# Shaping a nanobody against a Streptomyces ATPase domain protein

The starting design was a nanobody of 120 residues with no reliably modelled position on its target, a histidine kinase/HSP90-like ATPase domain-containing protein from Streptomyces. Nothing here was measured: the structures and outcomes are all computed predictions.

Target sequence: MLLRTEFDAGGLPLLRSLVEEVGLRTGLAGAVRGALVQAVAEIAADAVEHGSGAGTVGIRSLDGALCCEVTEHGPGATAERSAGLGPRLAEALVTAPGAGGGRVRVHGTARGTSTTLSVPLPASATAPPATAPPAR

Starting nanobody: EVQLVESGGGLVKPGGSLRLSCAASGFTVGDAVMAWFRQAPGKEREFVSAIGLSGSTRYADSVKGRFTISRDNAKNSLYLQMNSLRAEDTAVYYCAAFLLSGIRPSKKYWGQGTLVTVSS

Here is the predicted structure of the unmutated complex.
Amino acid sequence: MLLRTEFDAGGLPLLRSLVEEVGLRTGLAGAVRGALVQAVAEIAADAVEHGSGAGTVGIRSLDGALCCEVTEHGPGATAERSAGLGPRLAEALVTAPGAGGGRVRVHGTARGTSTTLSVPLPASATAPPATAPPAR
Amino acid sequence: EVQLVESGGGLVKPGGSLRLSCAASGFTVGDAVMAWFRQAPGKEREFVSAIGLSGSTRYADSVKGRFTISRDNAKNSLYLQMNSLRAEDTAVYYCAAFLLSGIRPSKKYWGQGTLVTVSS
């Protein structure tokens, strides 16, 4: 677990700083890192504005990806509002050309909403050259 | 042991300036996300400013252009320069550190706070 923190409306700028530092420490390219920070911010802002007003963010490295989970308690995805503009905006950000090919998934229940997103880590950029002849 | 000790609070007239300091021990400020929070009487604690390991800064909208966060890694200290102070800036100001170490979740550390009073 690279980051686990709670957030509320007043803490959204701090959350952006924390997510940015995780991206720097894990070696995300600037475009991928920027997309990640903004995507997490949009999901968290959605939880503040349209959910319970607070939530938690967990970030870990798993299977060559940086995986973020934003969890909040509240009435889940409701029919009174669109299916959460934050997750839609986050998906657009991490799937955009140059953003590394990320994914977003929303999992809603009667007790709350969990949104997961992932972006690929640059594992091949940190690996030593293979012992096989270089690919041409 | 991690400790954060704030200083520099006091009584100041509207339009005045104060500089808050936060001396850190038990860790290097350059290895943490450092932040200032404040809590006014009868209100919830609110974010004021943060500085990341790279030196990038963020501010609450209410303080942008008036407050400046900085750190001095050689003195292991965090600062908040507060200019053009207003009555609504009256609060207890807290230094905070968020350590992003390895596999573990970030740890949060808080100072005891320093009181800033802005009044005529």

Residues are numbered sequentially along each chain, not by an antibody scheme. Each mutant was compared with the template, meaning the best design up to that point.

## 1. Position 103

Leucine in place of Ile103, in the binder's CDR3 loop, left predicted affinity about the same. Where the starting design had no settled pose, this mutant could be placed, with Leu103 just grazing target Met1 and Leu2. Exchanging one hydrophobic isomer for another at so marginal a contact probably offered little, and the starting design remained the template.

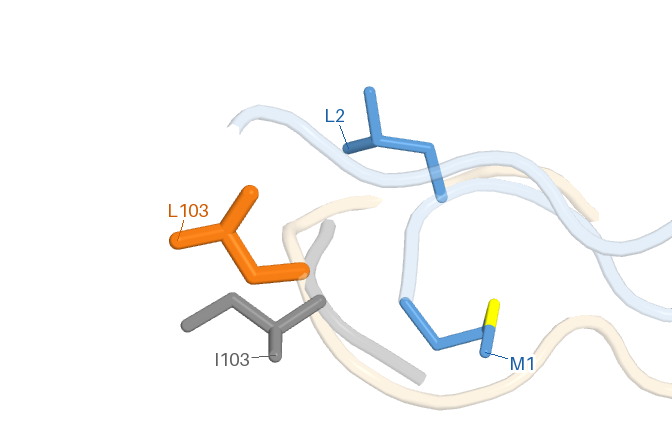
Leucine (orange) in place of Ile103 (gray), with target Met1 and Leu2 in blue. Dashes in these pictures mark polar contacts in a single prediction; the description keeps to bonds found in a majority of the models.

## 2. Position 58

With tyrosine in place of Arg58 in CDR2, the nanobody was predicted to bind worse. A flexible, positive side chain had become a neutral aromatic one, but neither design docked reliably enough to reveal a lost contact. The template kept arginine.

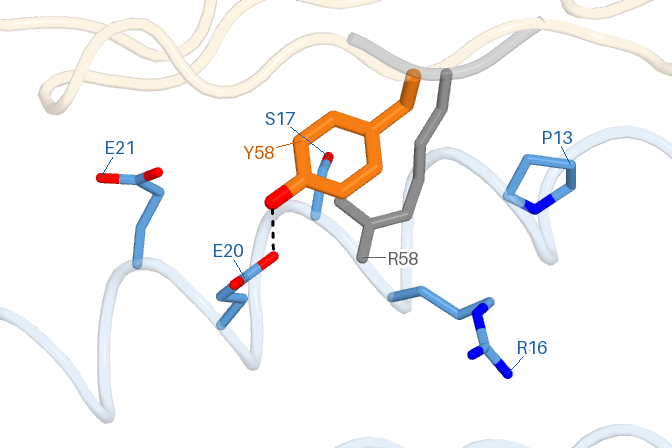
Tyrosine in place of Arg58, with target Pro13, Arg16, Ser17, Glu20 and Glu21.

## 3. Position 58

Lysine in place of Arg58 lowered predicted affinity and was set aside. The pose remained uncertain. Lysine keeps the charge but lacks arginine's reach and flat guanidinium group, so positive charge alone was apparently insufficient.

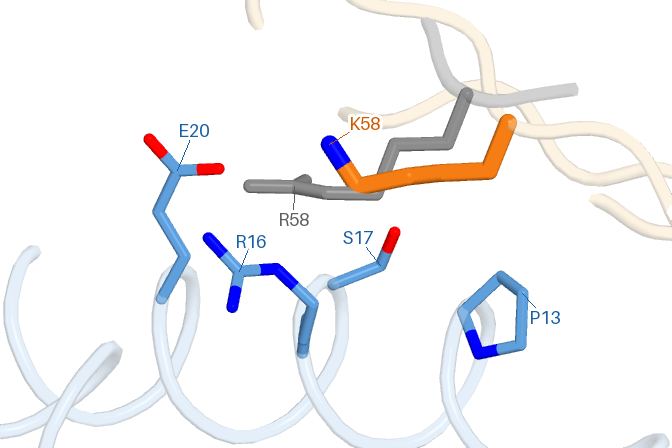
Lysine in place of Arg58, with target Pro13, Arg16, Ser17 and Glu20.

## 4. Position 52

The mutant with lysine in place of Gly52 in CDR2 was predicted to bind worse, so glycine stayed. Adding a long side chain can crowd neighbours or restrict the backbone, although no dependable pose supported either explanation.

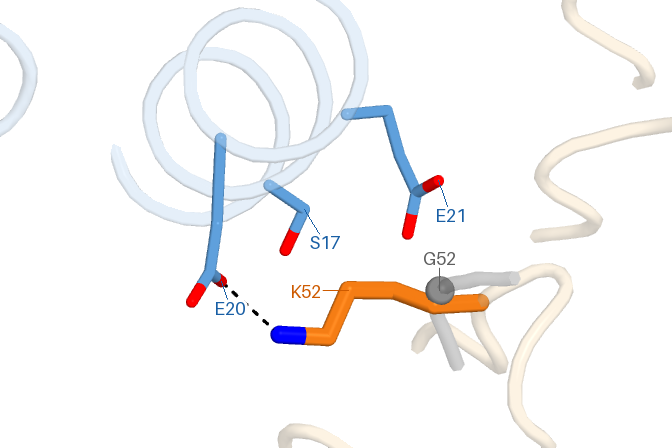
Lysine in place of Gly52, with target Ser17, Glu20 and Glu21.

## 5. Position 58

Threonine in place of Arg58 gave lower predicted affinity and was dropped. Threonine is short, neutral and branched near the backbone. With the binder's placement unresolved, these effects could not be separated.

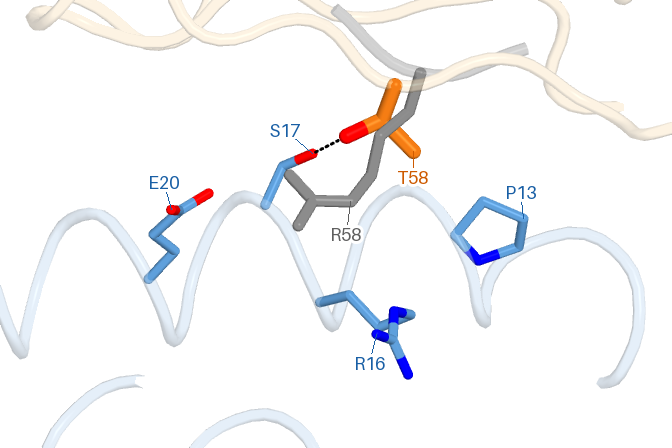
Threonine in place of Arg58, with target Pro13, Arg16, Ser17 and Glu20.

## 6. Position 58

With tryptophan in place of Arg58, predicted affinity was lower than the template's. The large indole ring offered more surface for packing, yet no well-defined interface emerged, and the substitution was discarded.

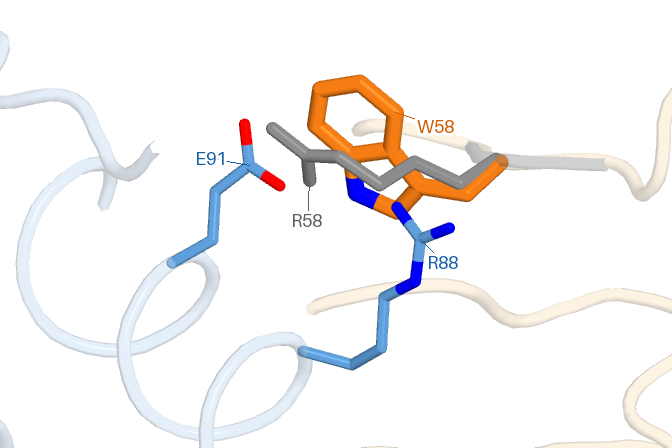
Tryptophan in place of Arg58, with target Arg88 and Glu91 and the template overlaid on the mutant's pose.

## 7. Position 58

Asparagine in place of Arg58 produced a mutant predicted to bind worse. Its amide can form hydrogen bonds, though much closer to the backbone than arginine does. No trustworthy contacts explained the loss, and the template stood.

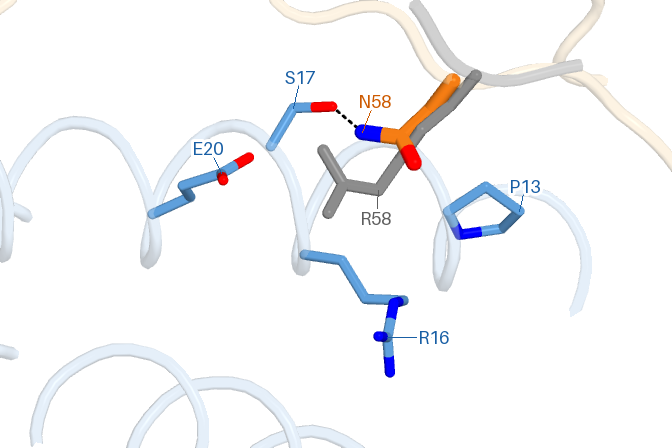
Asparagine in place of Arg58, with target Pro13, Arg16, Ser17 and Glu20.

## 8. Position 58

Serine in place of Arg58 also lowered predicted affinity and was not kept. The substitution left a small hydroxyl where a long, charged side chain had been, and the binding geometry stayed undetermined.

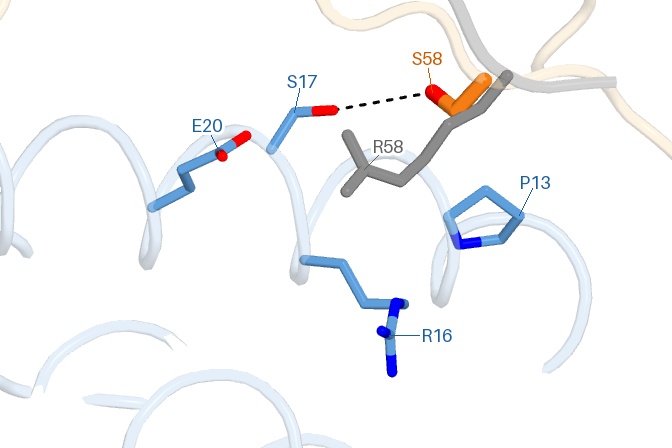
Serine in place of Arg58, with target Pro13, Arg16, Ser17 and Glu20.

## 9. Position 108

Carrying glutamine in place of Lys108 in CDR3, the nanobody was predicted to bind worse. The position stayed polar but lost its charge. Neither model was firm enough to identify a target partner, and lysine was retained.

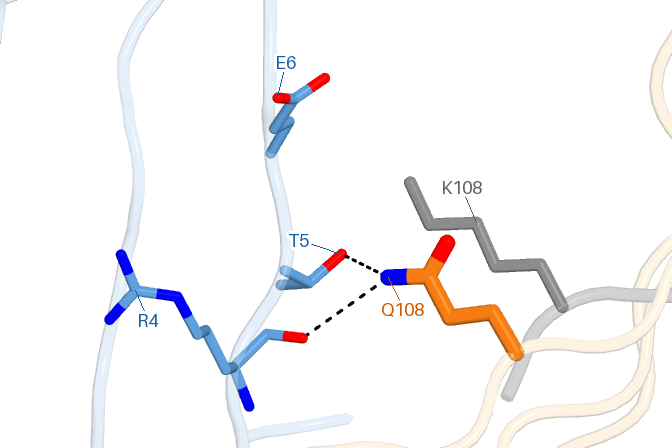
Glutamine in place of Lys108, with target Arg4, Thr5 and Glu6.

## 10. Position 58

For histidine in place of Arg58, predicted affinity was lower, leaving the template unchanged. Histidine is shorter than arginine and mostly uncharged at neutral pH, but the uncertain pose left the cause open.

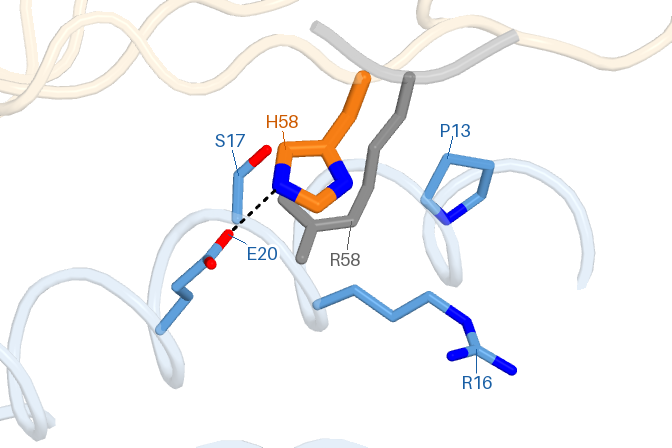
Histidine in place of Arg58, with target Pro13, Arg16, Ser17 and Glu20.

## 11. Position 31

Serine in place of Asp31 in CDR1 made little difference to predicted affinity. Unlike the template, the mutant took up a defined position, with Ser31 brushing target Arg25 and Pro133. Such light contact suggested a minor role for the side chain, and the substitution was not carried forward.

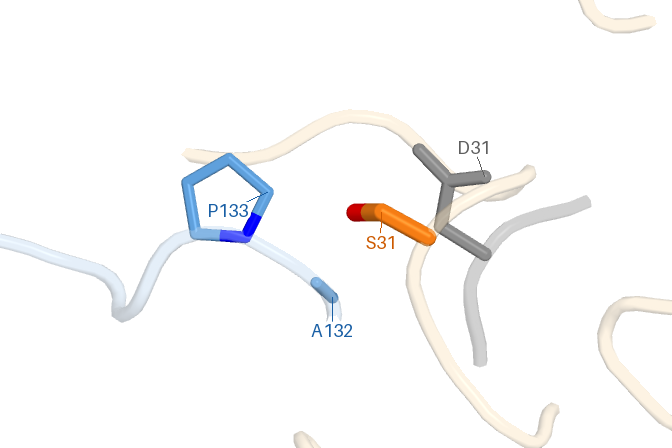
Serine in place of Asp31, with target Ala132 and Pro133.

## 12. Position 104

With lysine in place of Arg104 in CDR3, the mutant was predicted to bind about as well as the template. The charge was conserved, and neither design had a clear pose from which to read contacts. Arginine stayed.

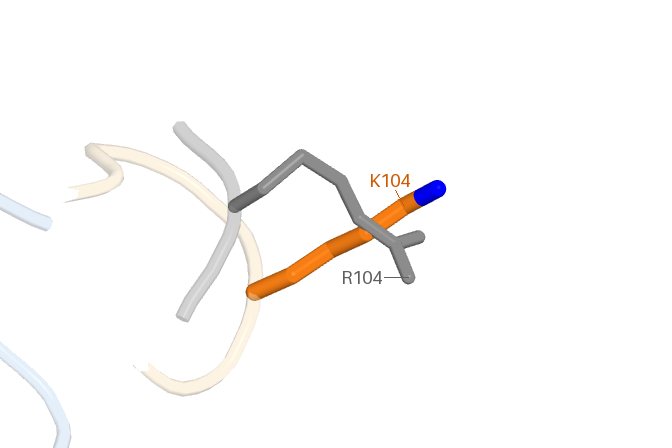
Lysine in place of Arg104, with the template overlaid on the mutant's pose and no target residue close enough to draw.

## 13. Position 98

Tyrosine in place of Phe98 in CDR3 gave higher predicted affinity. The previously unsettled binder now had a defined pose, in which Tyr98 lay against Leu14 and Leu18 on a target helix.

An aromatic ring suits such a hydrophobic patch. Phenylalanine has one too, however, so the packing did not explain why the added hydroxyl helped. This mutant became the template.

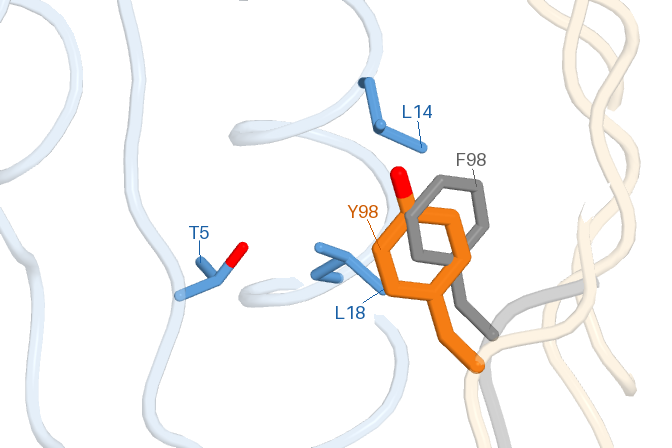
Tyrosine in place of Phe98, with target Thr5, Leu14 and Leu18.

## 14. Position 105

With valine in place of Pro105 in CDR3, the nanobody was predicted to bind worse. Pro105 had rested against target Arg4, whereas the mutant could no longer be placed reliably. Proline restricts the backbone and may have held the loop in a shape suited to the target, so the loss could reflect conformation as well as packing. The template kept proline.

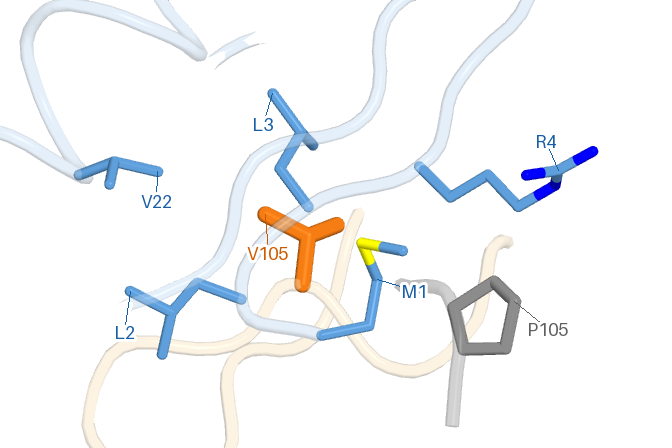
Valine in place of Pro105, overlaid on the template's pose, with target Met1, Leu2, Leu3, Arg4 and Val22.

## 15. Position 53

Serine in place of Leu53 in CDR2 made predicted affinity far higher. Leu53 had packed against target Glu21 and hydrogen-bonded to it through the binder's backbone. Ser53 preserved the backbone bond and replaced the packing with a side-chain hydrogen bond.

The likely reason for the gain was a better chemical match. Leucine can shield a carboxylate from water without offering it a partner, whereas serine donates a hydrogen bond. Ser53 joined Tyr98 in the template.

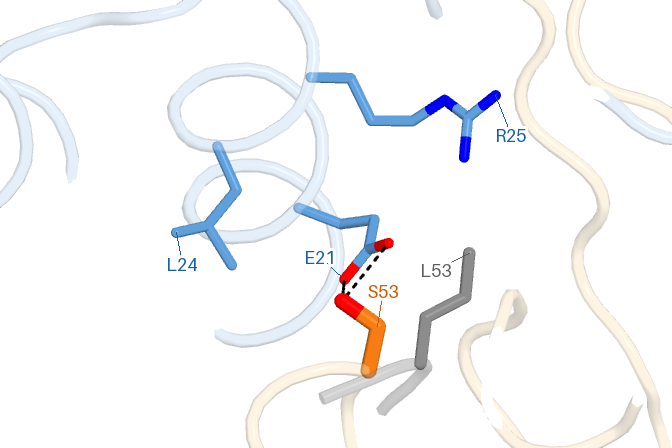
Serine in place of Leu53, with target Glu21, Leu24 and Arg25.

## 16. Position 58

Glutamine in place of Arg58 left predicted affinity essentially unchanged. Arg58 had lain against target Pro13, Arg16 and Ser17, with a hydrogen bond to Ser17 and a salt bridge to Glu20. Gln58 kept only the packing with Pro13 and Arg16.

Relief of repulsion from the target's positive Arg16 may have offset the lost bonds. The earlier substitutions here were made on a different template, so glutamine could not be ranked directly against them. Arginine was retained.

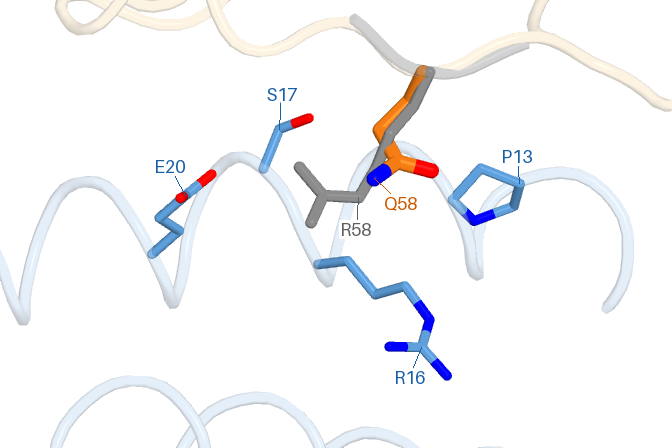
Glutamine in place of Arg58, with target Pro13, Arg16, Ser17 and Glu20.

## 17. Position 100

The mutant with valine in place of Leu100 in CDR3 was predicted to bind better. Both side chains packed against target Glu21 and Val22, but the hydrogen bond from the backbone of Leu100 to target Arg25 disappeared.

The contacts alone therefore did not account for the gain. Valine may have fitted the helix with less crowding, or its branching may have steadied the loop. The substitution was carried forward.

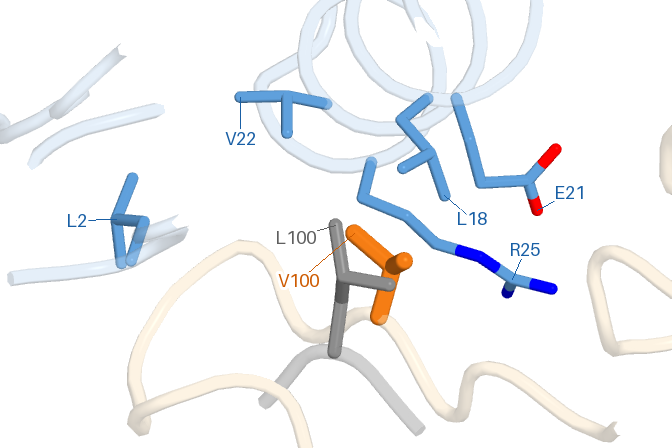
Valine in place of Leu100, with target Leu2, Leu18, Glu21, Val22 and Arg25.

## The resulting design and what the target wants

The best design combined serine in place of Leu53, tyrosine in place of Phe98 and valine in place of Leu100. It was predicted to bind far better than the start, and its interface was modelled with confidence.

Final nanobody: EVQLVESGGGLVKPGGSLRLSCAASGFTVGDAVMAWFRQAPGKEREFVSAIGSSGSTRYADSVKGRFTISRDNAKNSLYLQMNSLRAEDTAVYYCAAYLVSGIRPSKKYWGQGTLVTVSS

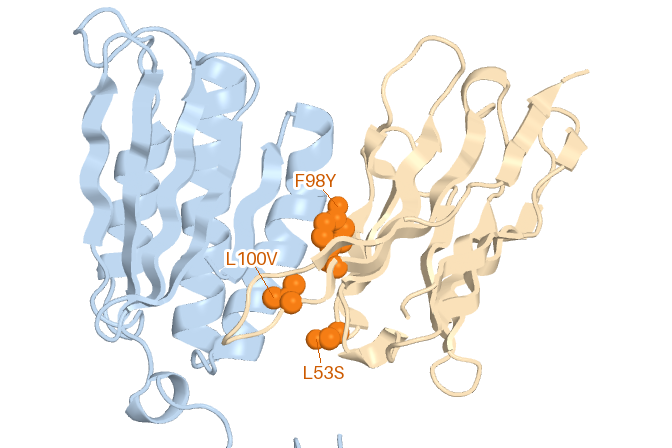
The whole final complex, with the target pale blue, the binder pale orange and side chains that differ from the start as orange spheres.

The predictions favored a binder that covered the target's hydrophobic helical surface and supplied partners for the neighbouring polar residues. Binder Tyr98 covered target Leu14 and Leu18, while Val33 met Leu18 and Glu21. The framework contributed aromatic rings, with Phe37 on target Leu14 and Phe47 on Pro13 and Leu14. Further hydrogen bonds linked the backbone of binder Asp31 to target Arg25, and binder Ser106 to the backbone of target Leu2.

Among the binder positions varied, the predictions favored a small hydrogen-bond donor at 53 to engage target Glu21, tyrosine at 98 and a compact hydrophobic side chain at 100. Arginine at 58 reached target Ser17 and Glu20, although glutamine served about as well once Tyr98 and Ser53 were present. They disfavored bulky, nonpolar leucine at 53, lysine at 52, valine in place of Pro105, glutamine in place of Lys108, and every replacement for Arg58 tried on the starting design.